Nanobody mutations against a single-stranded DNA-binding protein

The target is the single-stranded DNA-binding protein of Faecalibacillus intestinalis.

Target sequence: MLNKAFFLGRLTKDPELTKTEKGASRTRFNIAVQKDYVQDGESVDYIPIVCWNRLAESVNLYCYKGRMVQVEAHIQTRSYNDSQGQRKFVMDIIADKVTFLGSGKKDDSSMEENTTNLDVNENSYEIKEDDINF

Starting nanobody, numbered sequentially along the chain: DVQLQESGGGSVQAGGSLTLSCTASGLDVDNNVMGWYRQAPGKERELIATIIDEEYPSYKDSVQGRFIITRDNTGDNTKSTVTLQMNRLKPEDTAVYYCNTRDLWYGEETWGQGTRVTVSS

Modelled complex:
């Protein structure tokens, strides 16, 4: 069955990598996404994204506050009971692929070109601005 | 656990300016969107502006270009101050203005008590 979501937006802050006790890497970050249609509401959506394993490590290594990214994700639902015992439902957005857009504002100049490809895994990669036709 | 303190309301003539302030404590600064809502008499509460971290503000169309939301997270990671600079005020901006926080991961919201803004012609 199909379960896909796609986002294009900018990181609101530098990502933070966390490792679980089993050694799995996790990075959580928020992106600001400008709405296509604004009639009487917010002009920006803030989207919380979860990355796992090598994708989490790549995002932590190459992403920074303000960097534009394209995220391909799927949705996972879960529930929990809050402190008042009420059941709450949450939709997690789990990244499957992240494309890094624009030039690396945080890199040293020696790292901004082809050398950055050595650490990028198969589910993430960098596209230079001149490769984007918007 | 999250506490909000609003200030800065008052009366002003049309064309004037006011600055609202809201200090939040007891929150996870990194994952909370802060913003301002307003409610005019007899109307539903409406969202005016939001901001996450110190950047990426979002505005309702009717205030775009007149209102400026900013956020200062330079305290510890549990306190944040959000400011709404309201310029070129119109009588239709008359309302009670509410500060709000929203946790992006758990969906928890907290509301301020409101501060009144009156704009006279």
């Amino acid at each position: 069955m199909l379960n896909k979501a796609f986002f294009l937006g900018r990181l609101t802050k530098d990502p933070e990598l966390t490792k679980t006790e089993k050694g799995a890497s996790r990075t959580r970050f928020n992106i600001a996404v400008q709405k296509d249609y604004v009639q009487d509401g917010e002009s920006v959506d803030y989207i919380p994204i979860v990355c796992w394993n090598r994708l989490a490590e790549s995002v932590n290594l190459y992403c920074y506050k303000g960097r534009m990214v394209q995220v391909e994700a799927h949705i996972q639902t879960r529930s929990y009971n809050d402190s008042q015992g009420q059941r709450k439902f949450v939709m997690d957005i789990i990244a499957d692929k992240v494309t890094f857009l624009g030039s690396g504002k945080k890199d040293d100049s020696s790292m901004e070109e082809n050398t950055t490809n050595l650490d990028v895994n198969e589910n993430s990669y960098e596209i230079k601005e001149d490769d984007i036709n918007f | 656990d999250v506490q909000l303190q609003e200030s800065g309301g008052g009366s002003v003539q049309a064309g004037g300016s006011l600055t609202l302030s809201c200090t939040a404590s007891g929150l996870d600064v990194d994952n909370n969107v802060m913003g301002w809502y307003r409610q005019a008499p007899g109307k539903e509460r409406e969202l005016i502006a939001t901001i996450i971290d110190e950047e990426y503000p979002s505005y309702k169309d009717s205030v775009q270009g007149r209102f400026i939301i900013t956020r200062d997270n330079t305290g510890d990671n549990t306190k944040s101050t959000v400011t709404l600079q309201m310029n070129r005020l119109k009588p239709e901006d008359t309302a009670v203005y509410y500060c709000n926080t929203r946790d992006l991961w758990y969906g928890e919201e907290t509301w301020g008590q409101g501060t009144r803004v009156t704009v006279s012609s």

All structures and binding outcomes described here are computational predictions, and none has been measured.

1. G107K, in CDR3 of the nanobody, is predicted to bind more weakly than the starting design. G107 makes no stable contact with the target, yet with lysine in its place the complex can no longer be modelled reliably. No lost contact of the glycine explains this. One possibility is that the loop needs glycine's flexibility or small size to position its neighbors W105 and Y106, which do touch the target. The starting design remains the parent sequence, the best design so far and the basis for the next mutant.

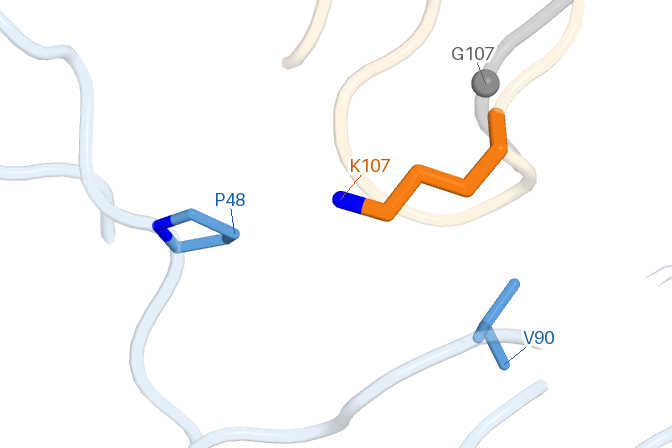
G107K near target P48 and V90, with the old side chain in gray, the new one in orange and target residues in blue. Dashes in these pictures mark polar contacts in a single prediction; only those that persist from model to model count as bonds in the text.

2. P57I, in CDR2, ranks about level with the parent sequence. The proline only grazes target V44 and Y46, and the isoleucine finds no lasting partner, so little seems to be at stake for this side chain. Elsewhere, nanobody L47 comes to rest against target D40, while D30 loses its salt bridge to target K13 and I52 its contact with target N30. These shifts bring no net change, and the mutation is not kept.

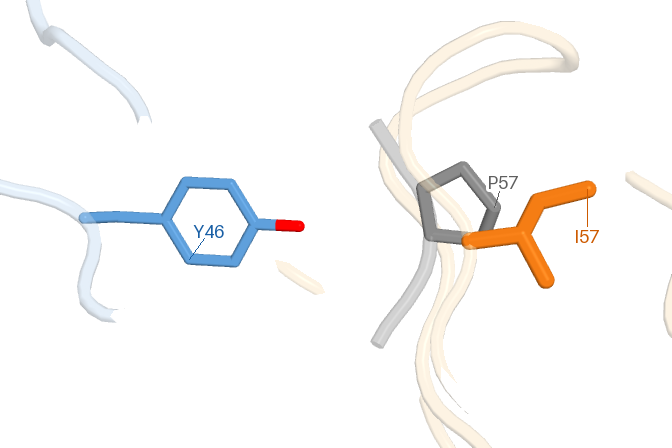
P57I shown with target Y46.

3. N31D+P57I+S58D gives a predicted gain. In CDR1, N31 only brushes target N30, whereas D31 forms a salt bridge with target K13, taking over that role from nanobody D30. I57 again has no stable contact. In CDR2, S58 hydrogen-bonds to target S43 and to the backbone of S43 and V44. D58 gives up V44, but keeps the bonds to the side chain and backbone of S43 and lies against E42 and S43. Further away, nanobody W105 adds contact with target F29 and Y106 with target V90, while I52 moves off target T12. Since P57I made no difference alone, the aspartates are the likelier source of the gain, though neither can be credited individually. The triple mutant becomes the parent sequence.

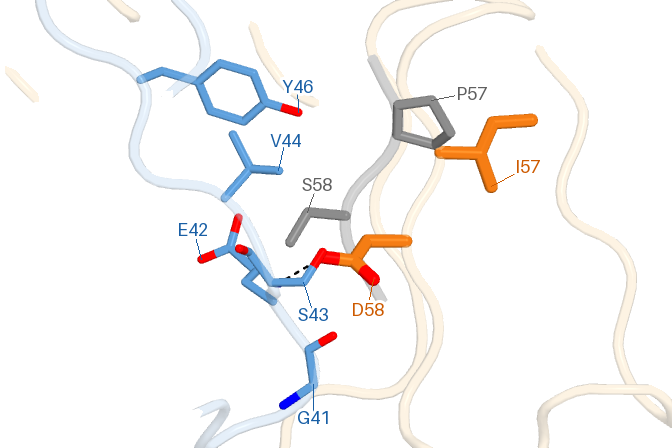
S58D and P57I beside target G41, E42, S43, V44 and Y46.

4. D30G, in CDR1, is predicted to be harmless but brings no gain. In the parent sequence D30 makes only glancing contact with target K13, and the glycine is similarly marginal, near T12 and K13. With D31 now supplying the salt bridge, a second acid here appears dispensable. Elsewhere, nanobody R102 loses its salt bridge to target E42, while E108 gains a hydrogen bond to target Y80 and D58 a contact with target G41. The parent sequence keeps D30.

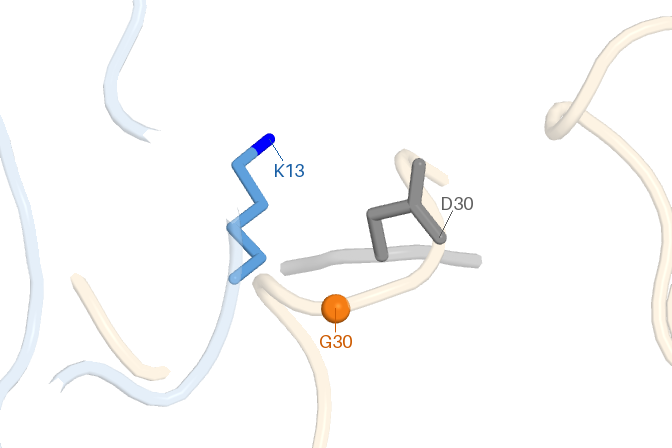
D30G next to target K13.

5. E55D, in CDR2, ranks higher than the parent sequence. Both acids sit against target K65 and form a salt bridge with it, so the kind of interaction is unchanged. Aspartate is one methylene shorter and has less freedom to lose on binding, which may make the same pairing more favorable. Nanobody I52 also regains contact with target T12, suggesting that the loop settles a little differently. The contacts alone do not establish the cause. E55D is carried forward.

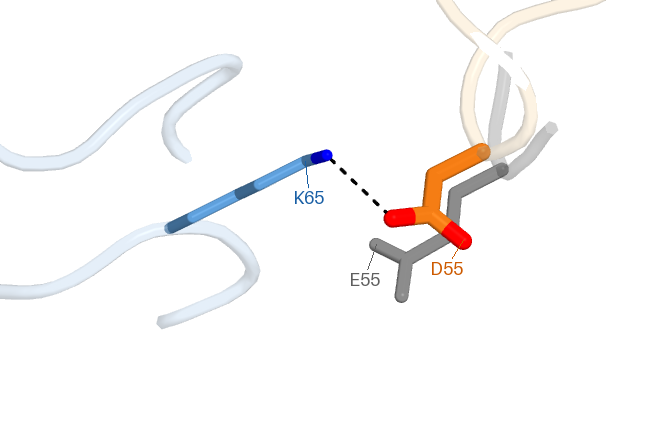
E55D with target K65.

6. W105L, in CDR3, produces a predicted loss. The tryptophan spreads across target R28, F29 and P48, in the protein's strands, while leucine reaches only R28. A broad, flat ring can cover an arginine side chain and the nonpolar surface beside it at the same time. Leucine probably falls short because it gives up part of that coverage and offers no new interaction in return. W105 stays.

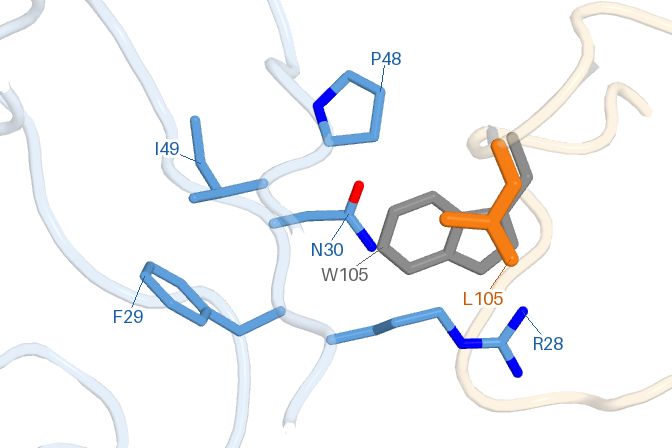
W105L among target R28, F29, N30, P48 and I49.

7. L104V, also in CDR3, is predicted to bind far more weakly. Leucine lies against both target N30 and the ring of target Y46, but valine retains only N30. Both side chains are hydrophobic, so the likely difference is reach and shape: valine is shorter and branches closer to the backbone, leaving the tyrosine out of range. Even a conservative substitution can be costly where the fit is close. The mutation is discarded.

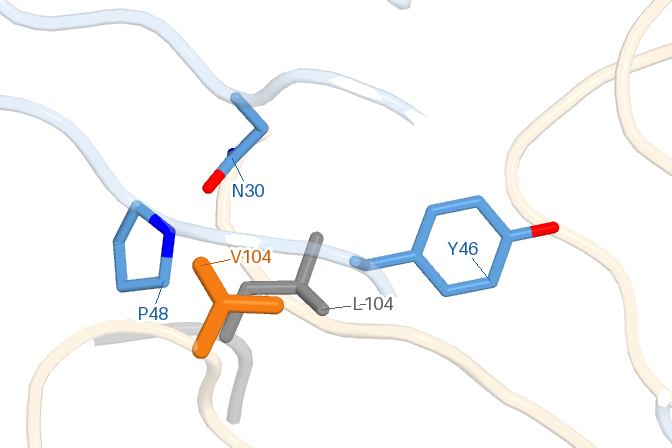
L104V with target N30, Y46 and P48.

8. Y56S, in CDR2, causes a large predicted loss. The tyrosine nestles against target T12, A32 and K65 and hydrogen-bonds to the backbone of target L11. Serine loses all of this and is left with a faint contact to target Y46, and nanobody I52 also slips off target T12. Although serine has a hydroxyl too, it cannot carry it nearly as far or fill the space of the ring. Y56 thus looks like an anchor for the loop, and it is retained.

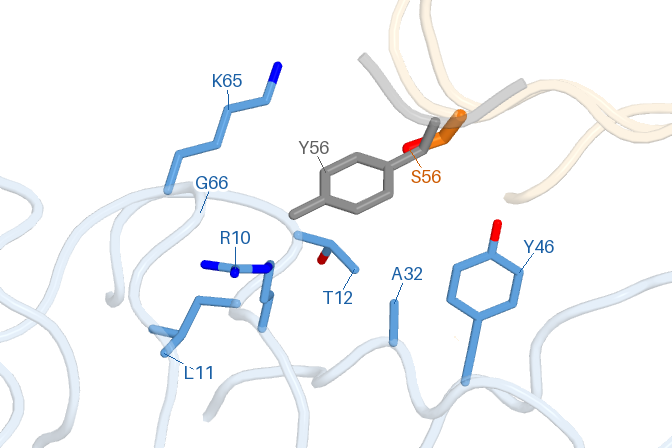
Y56S surrounded by target R10, L11, T12, A32, Y46, K65 and G66.

9. Y56R ranks far lower than the parent sequence. No dependable binding arrangement emerges for this mutant, so the arginine's contacts cannot be described. It replaces the ring that fits against target T12, A32 and K65 with a flexible, positively charged side chain, which the lysine might also repel. Taken with the serine result, this suggests that the site wants the shape and nonpolar surface of the ring, and that neither a hydroxyl nor length is enough. The parent sequence is unchanged.

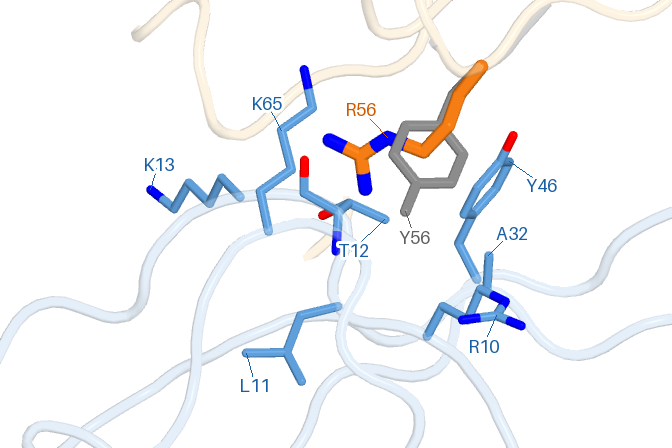
Y56R laid onto the parent sequence's pose, with target R10, L11, T12, K13, A32, Y46 and K65.

10. I52L, in CDR2, is predicted to bind more tightly. Isoleucine and leucine are the same size, and both touch target T12 and Y46. The visible changes lie elsewhere: nanobody Y56 now leans on target Y46, giving up its contact with target K65 and its hydrogen bond to the L11 backbone, and framework L47 leaves target E42. Moving the branch point away from the backbone may let residues 52 and 56 fit together better around the target's tyrosine, although the contacts give no clear explanation. The gain also suggests that the hydrogen bond of Y56 matters less than its ring. I52L joins the parent sequence.

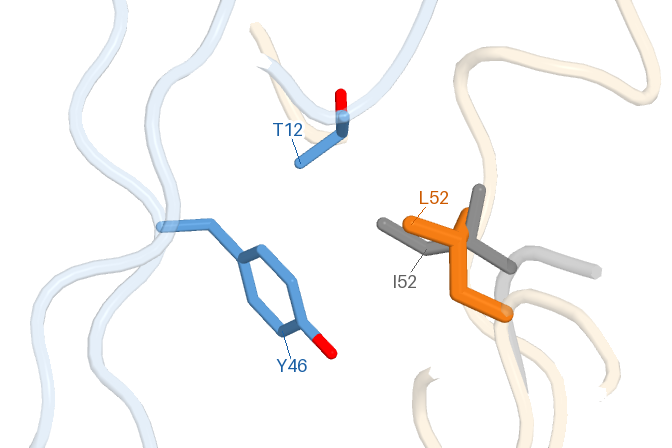
I52L against target T12 and Y46.

11. D30Y+Y56R+Y59N is predicted to be very harmful. In the parent sequence, D30 rests against target K13, Y56 against target T12, A32 and Y46, and Y59 only skims target G41. The mutant cannot be placed on the target with any confidence. Y56R caused a large loss by itself in an earlier parent sequence and is the probable culprit, so this mutant says little about D30Y or Y59N. None of the mutations is kept.

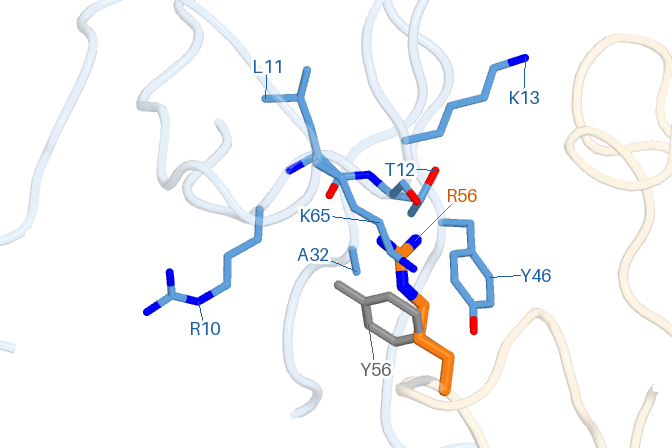
Y56R from the triple mutant, laid onto the parent sequence's pose, with target R10, L11, T12, K13, A32, Y46 and K65.

12. D58G, in CDR2, ranks lower. The aspartate lies along the target loop at E42 and S43 and hydrogen-bonds to both the side chain and backbone of S43. Glycine makes none of these contacts and only just reaches target G41. Nanobody Y59 gains a backbone-to-backbone hydrogen bond with G41, which apparently does not make up the difference. The result supports a short, hydrogen-bonding side chain here, though it does not show that aspartate is better than the original serine. D58 is retained.

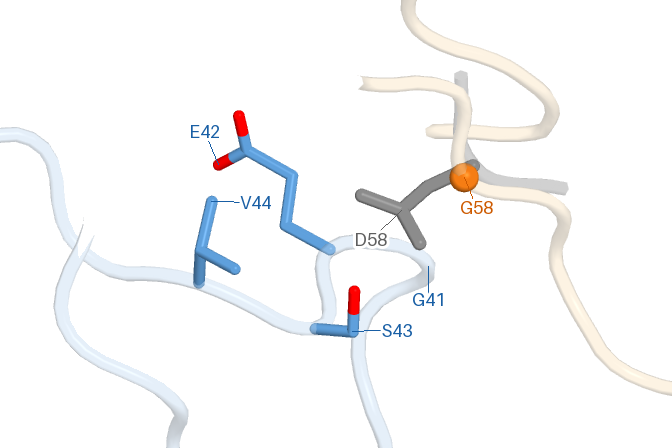
D58G beside target G41, E42, S43 and V44.

13. W105E leaves predicted binding about the same. Glutamate loses the tryptophan's contacts with target F29 and P48, but stays against R28 and forms salt bridges with target R26 and R28. Nanobody D31 also gains a salt bridge to target R28 and a hydrogen bond to target N30, while Y106 loses its hydrogen bond to target R78. Charge pairing seems to repay the lost ring surface, something leucine could not offer at this position. With no net gain, the parent sequence keeps W105.

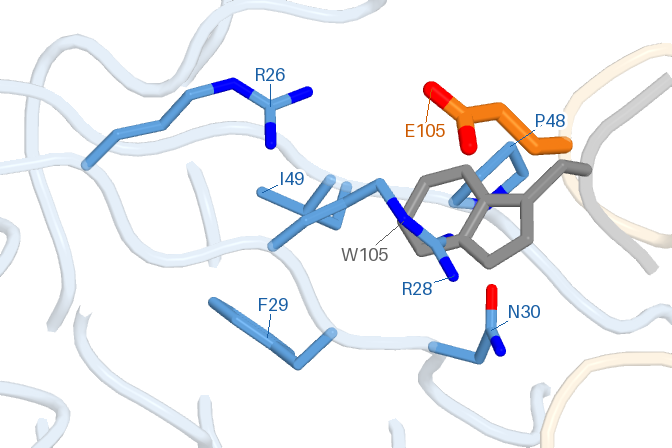
W105E with target R26, R28, F29, N30, P48 and I49.

14. D58R+R102S+L104F is predicted to bind much more weakly, and yields no trustworthy model of the complex. Each mutation disturbs an existing interaction. D58R replaces the short hydrogen-bonding partner of target S43 with a long, basic side chain. R102S, in CDR3, removes the charge that pairs with target E42. L104F puts a bulkier ring where leucine fits against target N30 and Y46. Any of these could contribute, and their effects cannot be separated. The mutant is dropped.

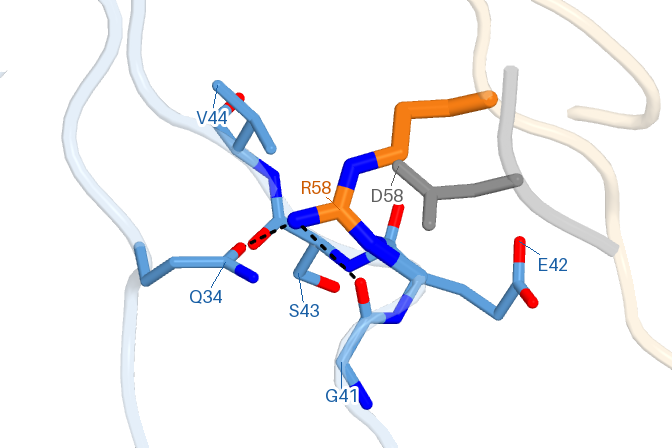
D58R from the triple mutant, near target Q34, G41, E42, S43 and V44.

15. T50N, in CDR2, is predicted to be neutral. Threonine lies against target E42, and asparagine keeps that contact while adding a hydrogen bond to it. An extra hydrogen bond need not improve binding, perhaps because both polar groups must give up bonds to water in order to form it. The parent sequence keeps T50.

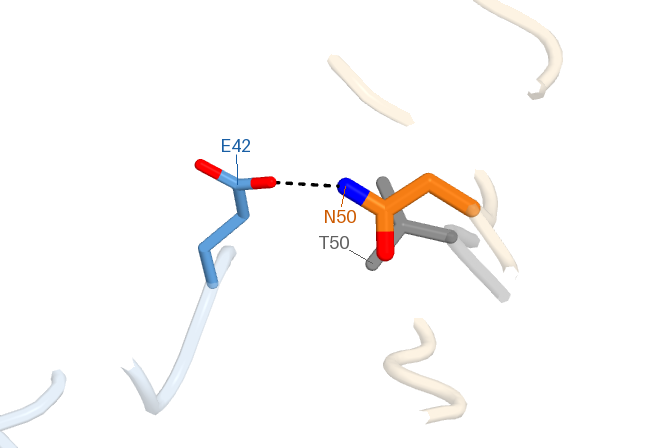
T50N next to target E42.

The best design carries N31D+I52L+E55D+P57I+S58D. It ranks far higher than the starting nanobody, and its interface is predicted with confidence.

Final sequence: DVQLQESGGGSVQAGGSLTLSCTASGLDVDDNVMGWYRQAPGKERELIATILDEDYIDYKDSVQGRFIITRDNTGDNTKSTVTLQMNRLKPEDTAVYYCNTRDLWYGEETWGQGTRVTVSS

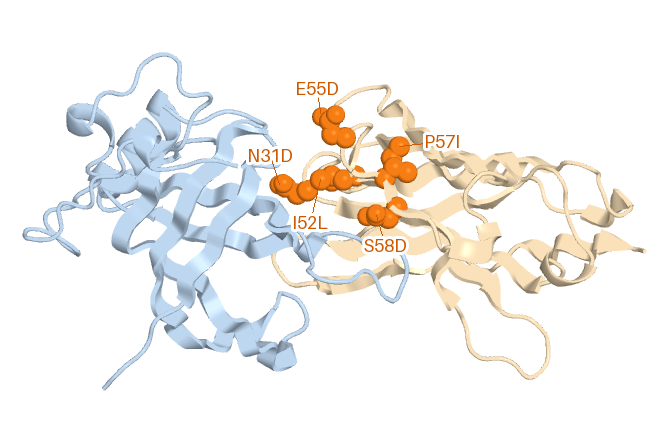
The whole final complex, with the target in pale blue, the nanobody in pale orange and the side chains that differ from the start as orange spheres.

For this target, the predictions favor a closely fitted, largely nonpolar center around its Y46. Nanobody V33, L52, Y56 and L104 all touch this tyrosine, with L52 also reaching target T12, Y56 reaching T12 and A32, and L104 reaching N30. Tyrosine is preferred at 56, and leucine at both 52 and 104. At 105, the target's R28 patch accepts either a broad tryptophan ring or a glutamate that pairs with the arginines. Beside it, nanobody Y106 rests on target V90 and hydrogen-bonds to target R78.

Around that center, the models favor short acids facing the target's loop lysines, with D31 at K13 and both D53 and D55 at K65. The target's E42–S43 loop suits a short hydrogen-bonding residue such as D58. R102 pairs with E42, although its contribution was never isolated. Nanobody positions 30, 50 and 57 tolerate the single substitutions tried. The changes predicted to be worth avoiding are serine or arginine at 56, valine at 104, leucine at 105, glycine at 58 and lysine in place of G107.